The target was acidic phospholipase A2 from Deinagkistrodon acutus.

Target sequence: SLIQFETLIMKVVKKSGMFWYSAYGCYCGWGGHGRPQDATDRCCFVHDCCYGKVTGCDPKMDSYTYSEENGDIVCGGDDPCKREICECDRVAAVCFRDNLDTYNSDTYWRYPTKNCQEEPDPC

Starting binder sequence: MDYRGFYEELARRGNEIVPLRDFVRMFRLAVRLVLAASSDDDDDDAREEEARTLRELQRLARRYPYVGRTLLRMAREARAGQ

Predicted starting complex, target first:
């Protein structure tokens, strides 16, 4: 669920996803279009694509099972669809952490939609 | 991620007019409840903050019954999934 995604971001990145990723670039926060603008925005693009491949459950509303092992998130539970949602969220949280070095709020926070009009990459 | 679509869908399902500020507050309170589950049972400060968080989310849920109940349920499920 989106509550769990926020929770994973806070655990992995040590940042609030709502405050750092809810209005960033072309793909973070709003479901997007255009070309991903930087590495962080590409994390959001890939996450949107990952959710788009999920069928049979609701990525925003359905809760999944996971554990924390040696500082890592490990997706579990008996429902393959919910496990797939968990993997989408885990990978995105890791992607955000790994790209904090180029995160640029001065440039990309509340990024104008007029700059998101390029032909989007395929998923 | 699509926070706007999530907000709009919940408000529509509940047939509720929910100002975005109140939705963001309820969402953040729900997340704080999930994070509080990681604290020791005997951490008195953490238990006290958890209780305040729950009371405030319940107060907003009386005003927005469907959205508030849904976020409370999602928080409970997320706590169980940790």
């Amino acid at each position: 669920s989106l509550i769990q995604f926020e929770t994973l971001i806070m655990k992995v990145v040590k940042k609030s996803g709502m405050f750092w990723y809810s209005a960033y670039g072309c793909y973070c926060g709003w479901g997007g279009h255009g070309r991903p603008q930087d590495a962080t925005d590409r994390c959001c693009f890939v996450h949107d694509c990952c959710y788009g491949k999920v069928t049979g459950c609701d990525p925003k509303m359905d809760s999944y099972t996971y554990s924390e092992e040696n500082g890592d998130i490990v997706c579990g539970g008996d429902d393959p669809c919910k496990r797939e949602i968990c993997e989408c969220d885990r990978v995105a949280a890791v992607c955000f952490r790994d790209n904090l070095d180029t995160y640029n709020s001065d440039t990309y926070w509340r990024y104008p939609t007029k700059n998101c009009q390029e032909e989007p990459d395929p998923c | 991620m699509d926070y706007r679509g999530f907000y709009e869908e919940l408000a529509r399902r509940g047939n509720e007019i929910v100002p975005l500020r109140d939705f963001v507050r309820m969402f953040r309170l729900a997340v704080r409840l999930v994070l509080a589950a990681s604290s020791d049972d005997d951490d008195d400060d953490a238990r006290e903050e958890e209780a305040r968080t729950l009371r405030e989310l319940q107060r907003l849920a009386r005003r927005y019954p469907y959205v508030g109940r849904t976020l409370l349920r999602m928080a409970r499920e997320a706590r169980a999934g940790q």

Nothing described here was measured; all structures and outcomes are computed predictions.

Binding was first evaluated for R32M/E49R/R69G/G81A, which was predicted to help, and this variant became the working design. Binder positions 32, 49 and 69 had no lasting target contact before or after. In helix 4, G81 had formed a backbone hydrogen bond with target Y66, whereas A81 only grazed target Y64, T65 and Y66. Binder V24 and A30 gained packing on target M18 and I3, respectively, but no single mutation could be credited.

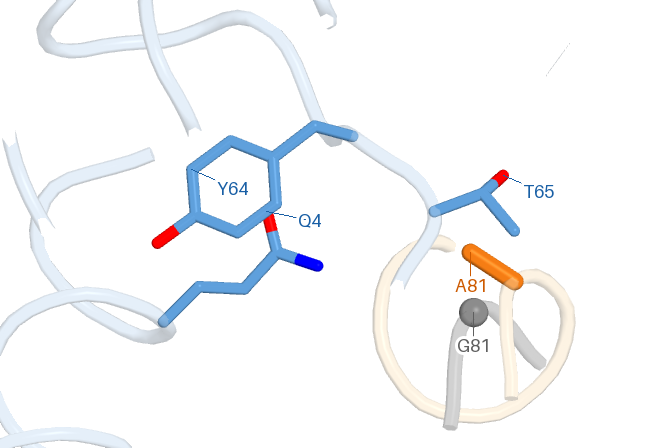
G81A near target Q4, Y64 and T65, with the old side chain gray, the new one orange and target residues blue. In every panel, a dashed line is a polar contact in that particular model; the text follows the consensus of the predictions, so the two can differ.

With F6R/R13W/L35N/Q82W engineered in, the binder was predicted to be a far looser partner, and the variant was discarded. Binder F6 had rested against target L2, K60 and M61, and L35 against target T7, M10 and K11. The variant could not be placed reliably, leaving its contacts unknown. Making two hydrophobic interface residues polar was a plausible cause, though neither mutation was isolated.

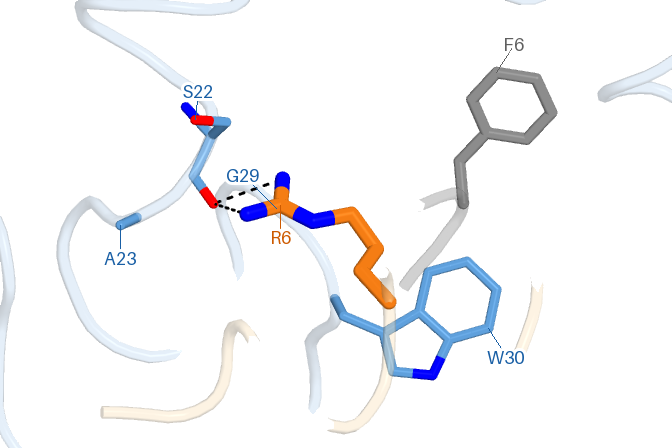
F6R, with the old binder overlaid on the new pose, near target S22, A23, G29 and W30.

When the binder carried N15R, its predicted affinity rose, and the mutation was kept. Neither side chain at this loop position engaged the target steadily. Elsewhere, binder E77, A81 and Q82 gained hydrogen bonds to target S63, Y66 and K11, respectively, suggesting an indirect benefit at the binder's C-terminal end.

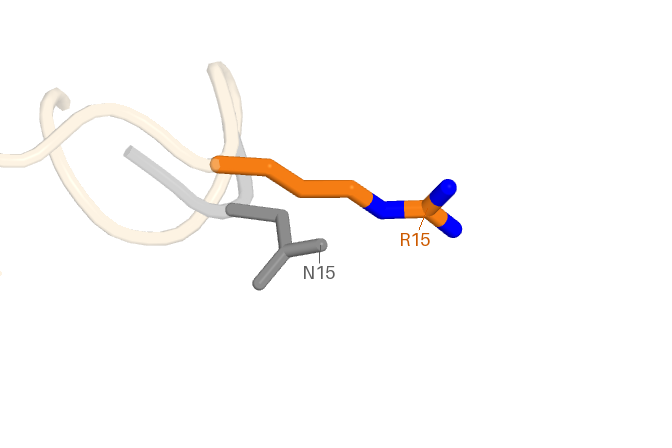
N15R, with no target residue near enough to draw.

The G5S mutant was expected to bind much as the working design did and was not retained. In helix 1, serine turned a glancing contact with target K60 into a hydrogen bond. Binder D2 lost its salt bridge to the same lysine, so the effects may have cancelled.

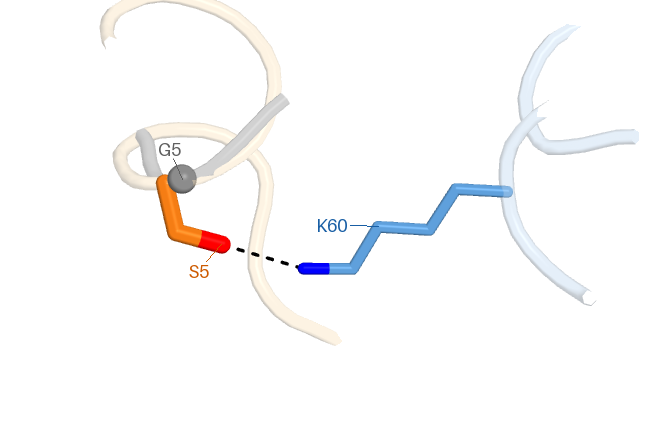
G5S beside target K60.

The next change was D2Q, and the computed outcome was a probable decline, so D2 stayed. This loop aspartate had formed a salt bridge with target K60. Glutamine hydrogen-bonded to the lysine and packed against it, but a neutral amide may be a poorer match for its positive charge.

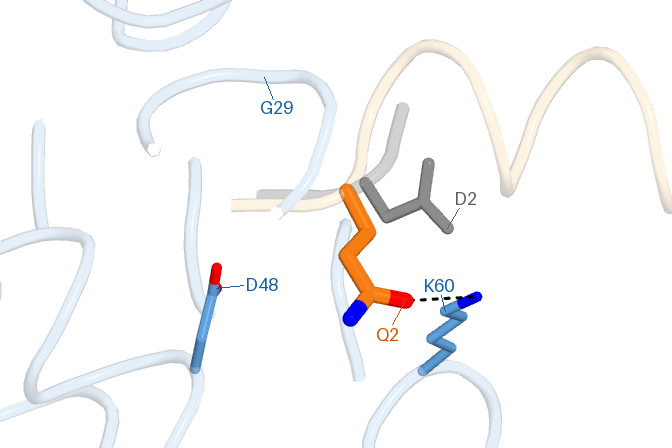
D2Q with target G29, D48 and K60.

Evaluation of R4Y indicated that it neither helped nor hurt predicted binding, and it was set aside. Both side chains at this helix 1 position lay against target W30. An aromatic ring can cover an indole much as arginine's flat guanidinium group can, which may explain the tolerance.

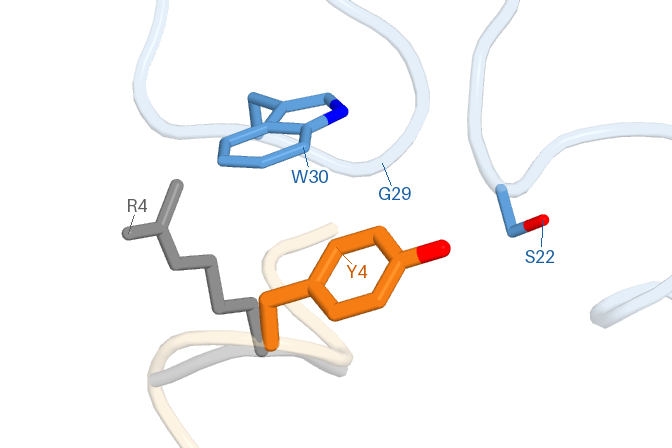
R4Y with target S22, G29 and W30.

Introducing L71M left the binder an essentially unchanged partner in the model, so leucine remained. Both residues only brushed target I3 from helix 4, consistent with a conservative hydrophobic exchange at the edge of the interface.

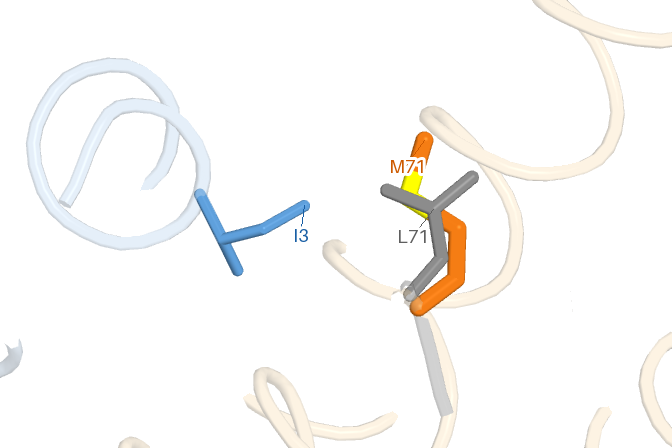
L71M beside target I3.

With A78D in the binder, predicted affinity held steady, and the mutation was not adopted. Aspartate preserved the packing of this helix 4 position on target Q4 and added hydrogen bonds to target S1 and S63. Binder E77 and A81, however, lost their bonds to target S63 and Y66, suggesting an even trade of polar contacts.

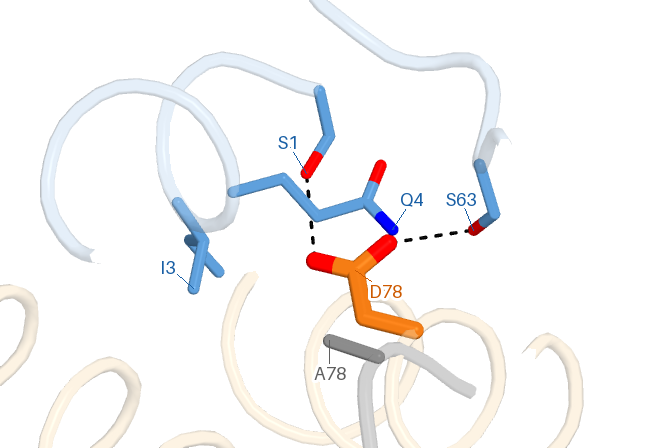
A78D among target S1, I3, Q4 and S63.

The D43G mutant was predicted to bind slightly more avidly and became the working design. This loop position made no persistent target contact in either form, so the contacts did not explain the small gain.

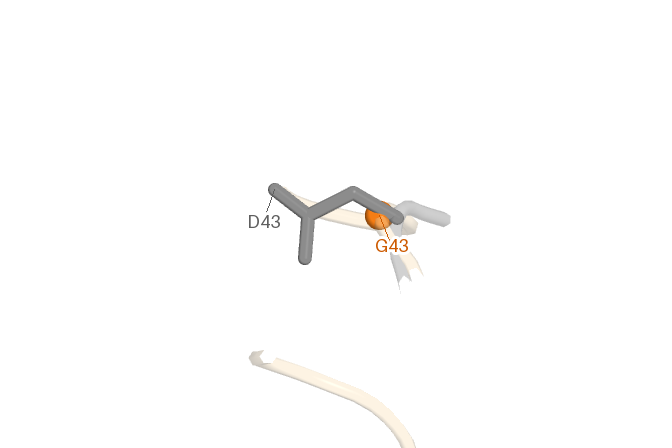
D43G, with no target residue close enough to show.

For V31R, the computed outcome was no appreciable change, and valine was kept. From helix 2 it had packed against target I3 and E6. Arginine gave up I3 but formed a salt bridge with target E6 and a hydrogen bond with target S16, perhaps just repaying the lost hydrophobic contact.

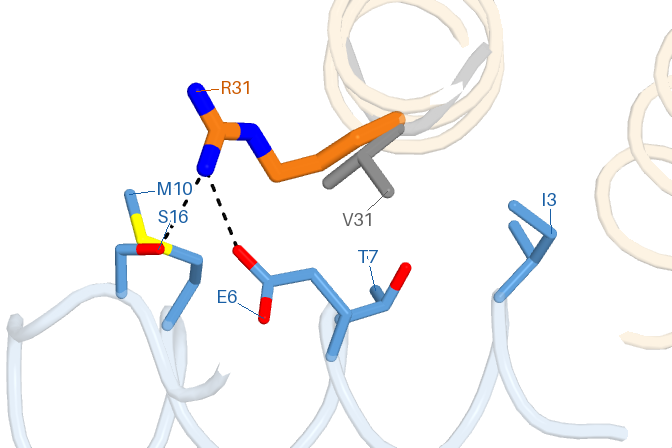
V31R among target I3, E6, T7, M10 and S16.

Binding was next assessed for A78L, which hurt it in the prediction and was rejected. Leucine touched target I3 as well as Q4, but binder E77 lost its hydrogen bond to target S63, and binder L10 and V34 lost their packing on target M61 and T7. Since aspartate had been tolerated here, leucine may have shifted the binder without supplying compensating hydrogen bonds.

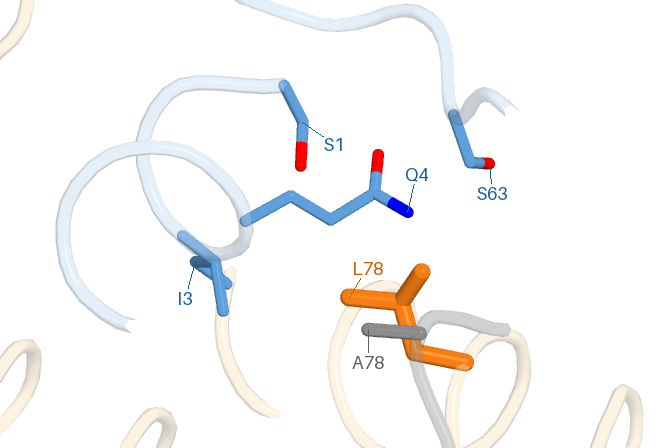
A78L among target S1, I3, Q4 and S63.

Once R4F was engineered in, the modelled binder was neither a tighter nor a looser partner, and arginine stayed. Phenylalanine maintained the contact with target W30. As with tyrosine, this suggested that a broad, flat side chain sufficed without a positive charge.

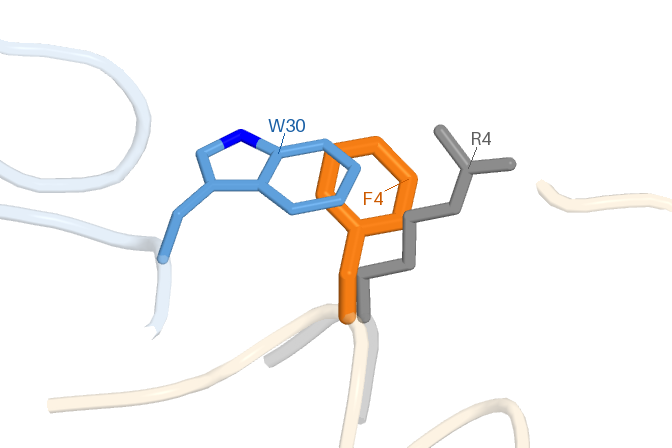
R4F beside target W30.

When the binder carried R28W, its computed affinity fell, and the variant was dropped. Arginine in helix 2 had only skimmed target M18, whereas tryptophan lay against target E6, M10 and S16. Binder V24 and L35 lost packing on target M18 and K11, and A81 lost its backbone bond to target Y66. The large ring may have been accommodated at the expense of existing contacts.

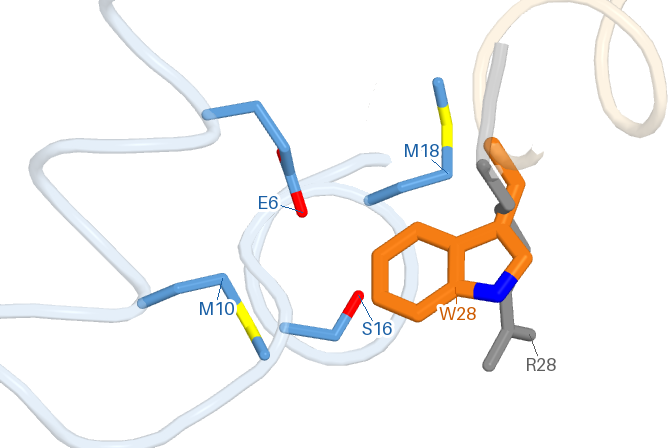
R28W with target E6, M10, S16 and M18.

The Y3W mutant was expected to bind about as well as the working design and was not taken forward. In helix 1, tyrosine had contacted target L2, G17, M18 and S22, hydrogen-bonding to E6 and the M18 backbone. Tryptophan kept the M18 packing and hydrogen-bonded to S22, apparently an adequate alternative for an aromatic residue with a polar group.

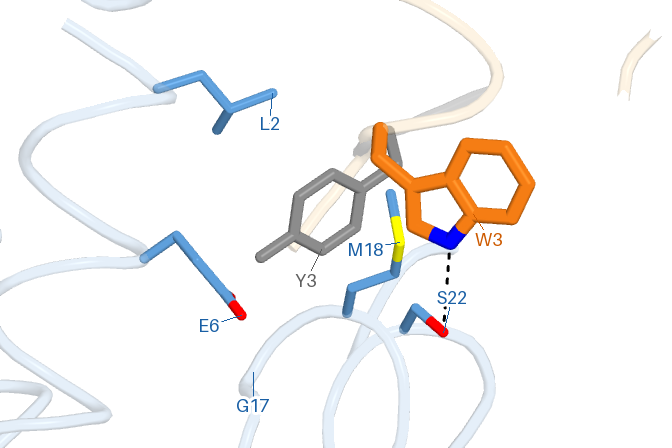
Y3W among target L2, E6, G17, M18 and S22.

The binder was then given R4Q, and the predicted outcome was a decline, so it was not kept. Glutamine still touched target W30, but its small amide may stack less effectively than arginine, tyrosine or phenylalanine. Binder D2 also lost packing on target K60, although the same loss had accompanied R4F without penalty.

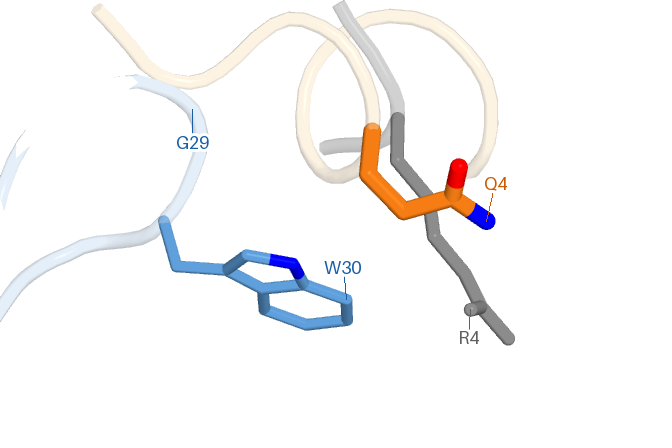
R4Q with target G29 and W30.

Binding was computed for F6V, which neither helped nor hurt, leaving the working design as it was. Valine in helix 1 retained contact with target L2 and K60 but no longer reached M61. A smaller hydrophobic residue thus seemed sufficient here.

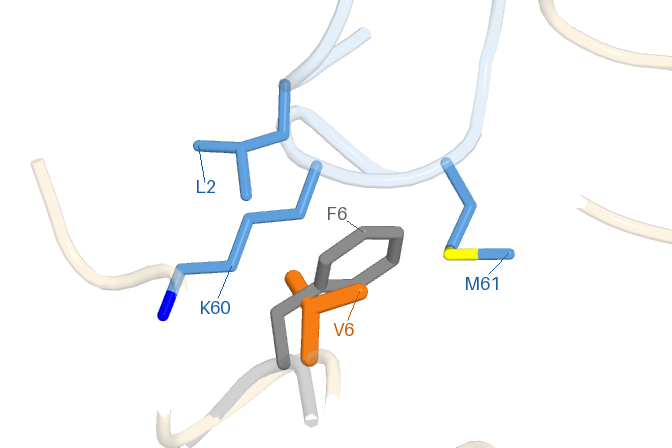
F6V with target L2, K60 and M61.

Engineering in Y3M/L35I/S38Q/Q82M gave a looser predicted partner, which was discarded. Binder M3 lacked tyrosine's hydrogen bonds to target E6 and M18, and I35 contacted target M10 but not K11. Binder Q38 gained hydrogen bonds to target K11 and Y66, while M82 lost those that glutamine had made to the same pair. Lost polar contacts may have contributed, but the individual effects could not be separated.

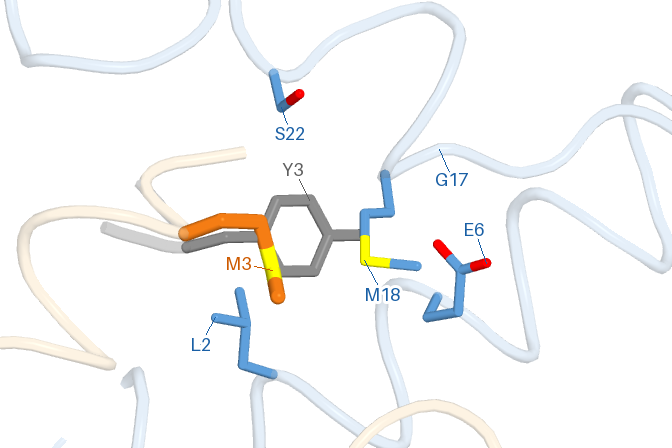
Y3M among target L2, E6, G17, M18 and S22.

With R4Q/E8Q/A11R/I17P in the binder, modelled affinity fell, and the set was rejected. Binder Q4 stayed against target W30 and added hydrogen bonds to it and to the backbones of target S22 and G29. Binder position 8 still only grazed W30, and positions 11 and 17 still lacked stable contacts, while A81 and Q82 lost interactions with target Y66. The decline agreed with that of R4Q alone, although the other mutations could have contributed.

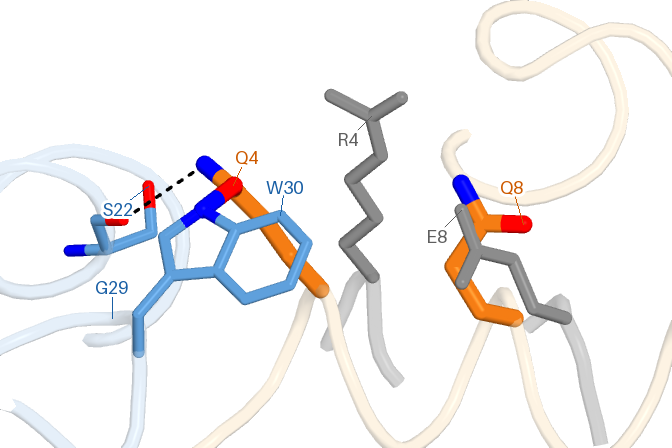
R4Q and E8Q with target S22, G29 and W30.

The M74T mutant was predicted to bind much like the working design and was not adopted. Threonine in helix 4 kept methionine's contact with target I3 but not with M61. New contacts elsewhere, including a salt bridge from binder R13 to target D58, may have compensated.

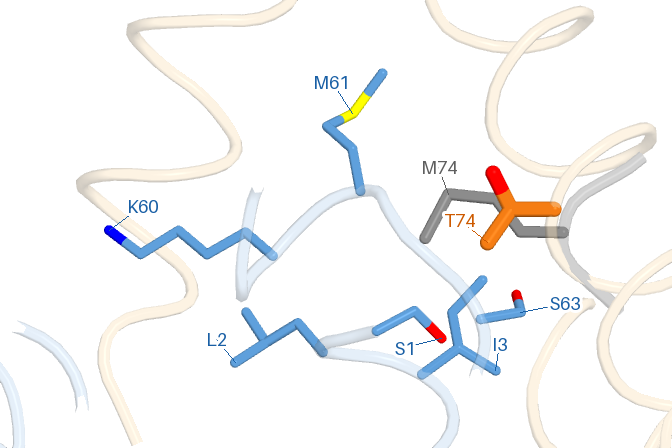
M74T among target S1, L2, I3, K60, M61 and S63.

The best design overall carried N15R/R32M/D43G/E49R/R69G/G81A. It was predicted to bind far better than the starting binder, and its interface was modelled with confidence.

Final binder sequence: MDYRGFYEELARRGREIVPLRDFVRMFRLAVMLVLAASSDDDGDDAREREARTLRELQRLARRYPYVGGTLLRMAREARAAQ

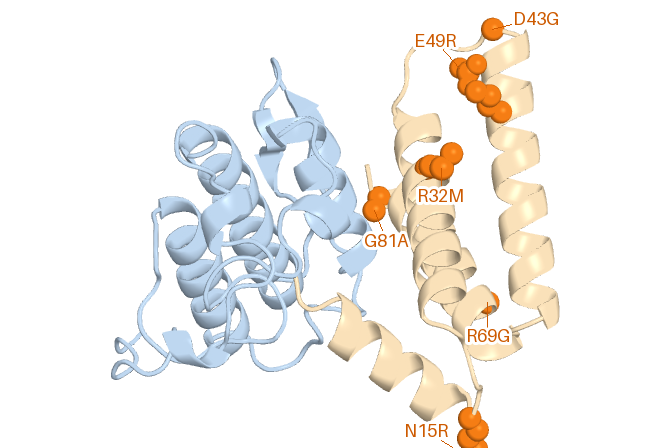
The final complex, with the target pale blue, the binder pale orange and side chains that differ from the start shown as orange spheres.

Taken together, the predictions favored a binder with a hydrophobic face covering target L2, I3, T7, M10, M18 and M61. Binder F6 and L10 in helix 1, V24, F27, V31, V34 and L35 in helix 2, and M74 in helix 4 supplied most of it, joined by M1 and Y3. Hydrogen bonds from binder E77, the A81 backbone and Q82 secured target S63, Y66 and K11. Apart from G81A, the retained mutations lay outside the contact surface, so their benefit was presumably indirect.

At individual binder positions, the predictions probably favored an acidic residue at 2, facing target K60. They accepted tyrosine or tryptophan at 3, and preferred arginine or an aromatic ring to glutamine at 4, against target W30. Valine at 6, arginine at 31, threonine at 74 and aspartate at 78 were each tolerated without gain. They disfavored tryptophan at 28, leucine at 78 and, most strongly, the combined variant that made both 6 and 35 polar. Added local contacts repeatedly came with losses elsewhere, so the predictions favored preserving the existing fit over enlarging side chains within it.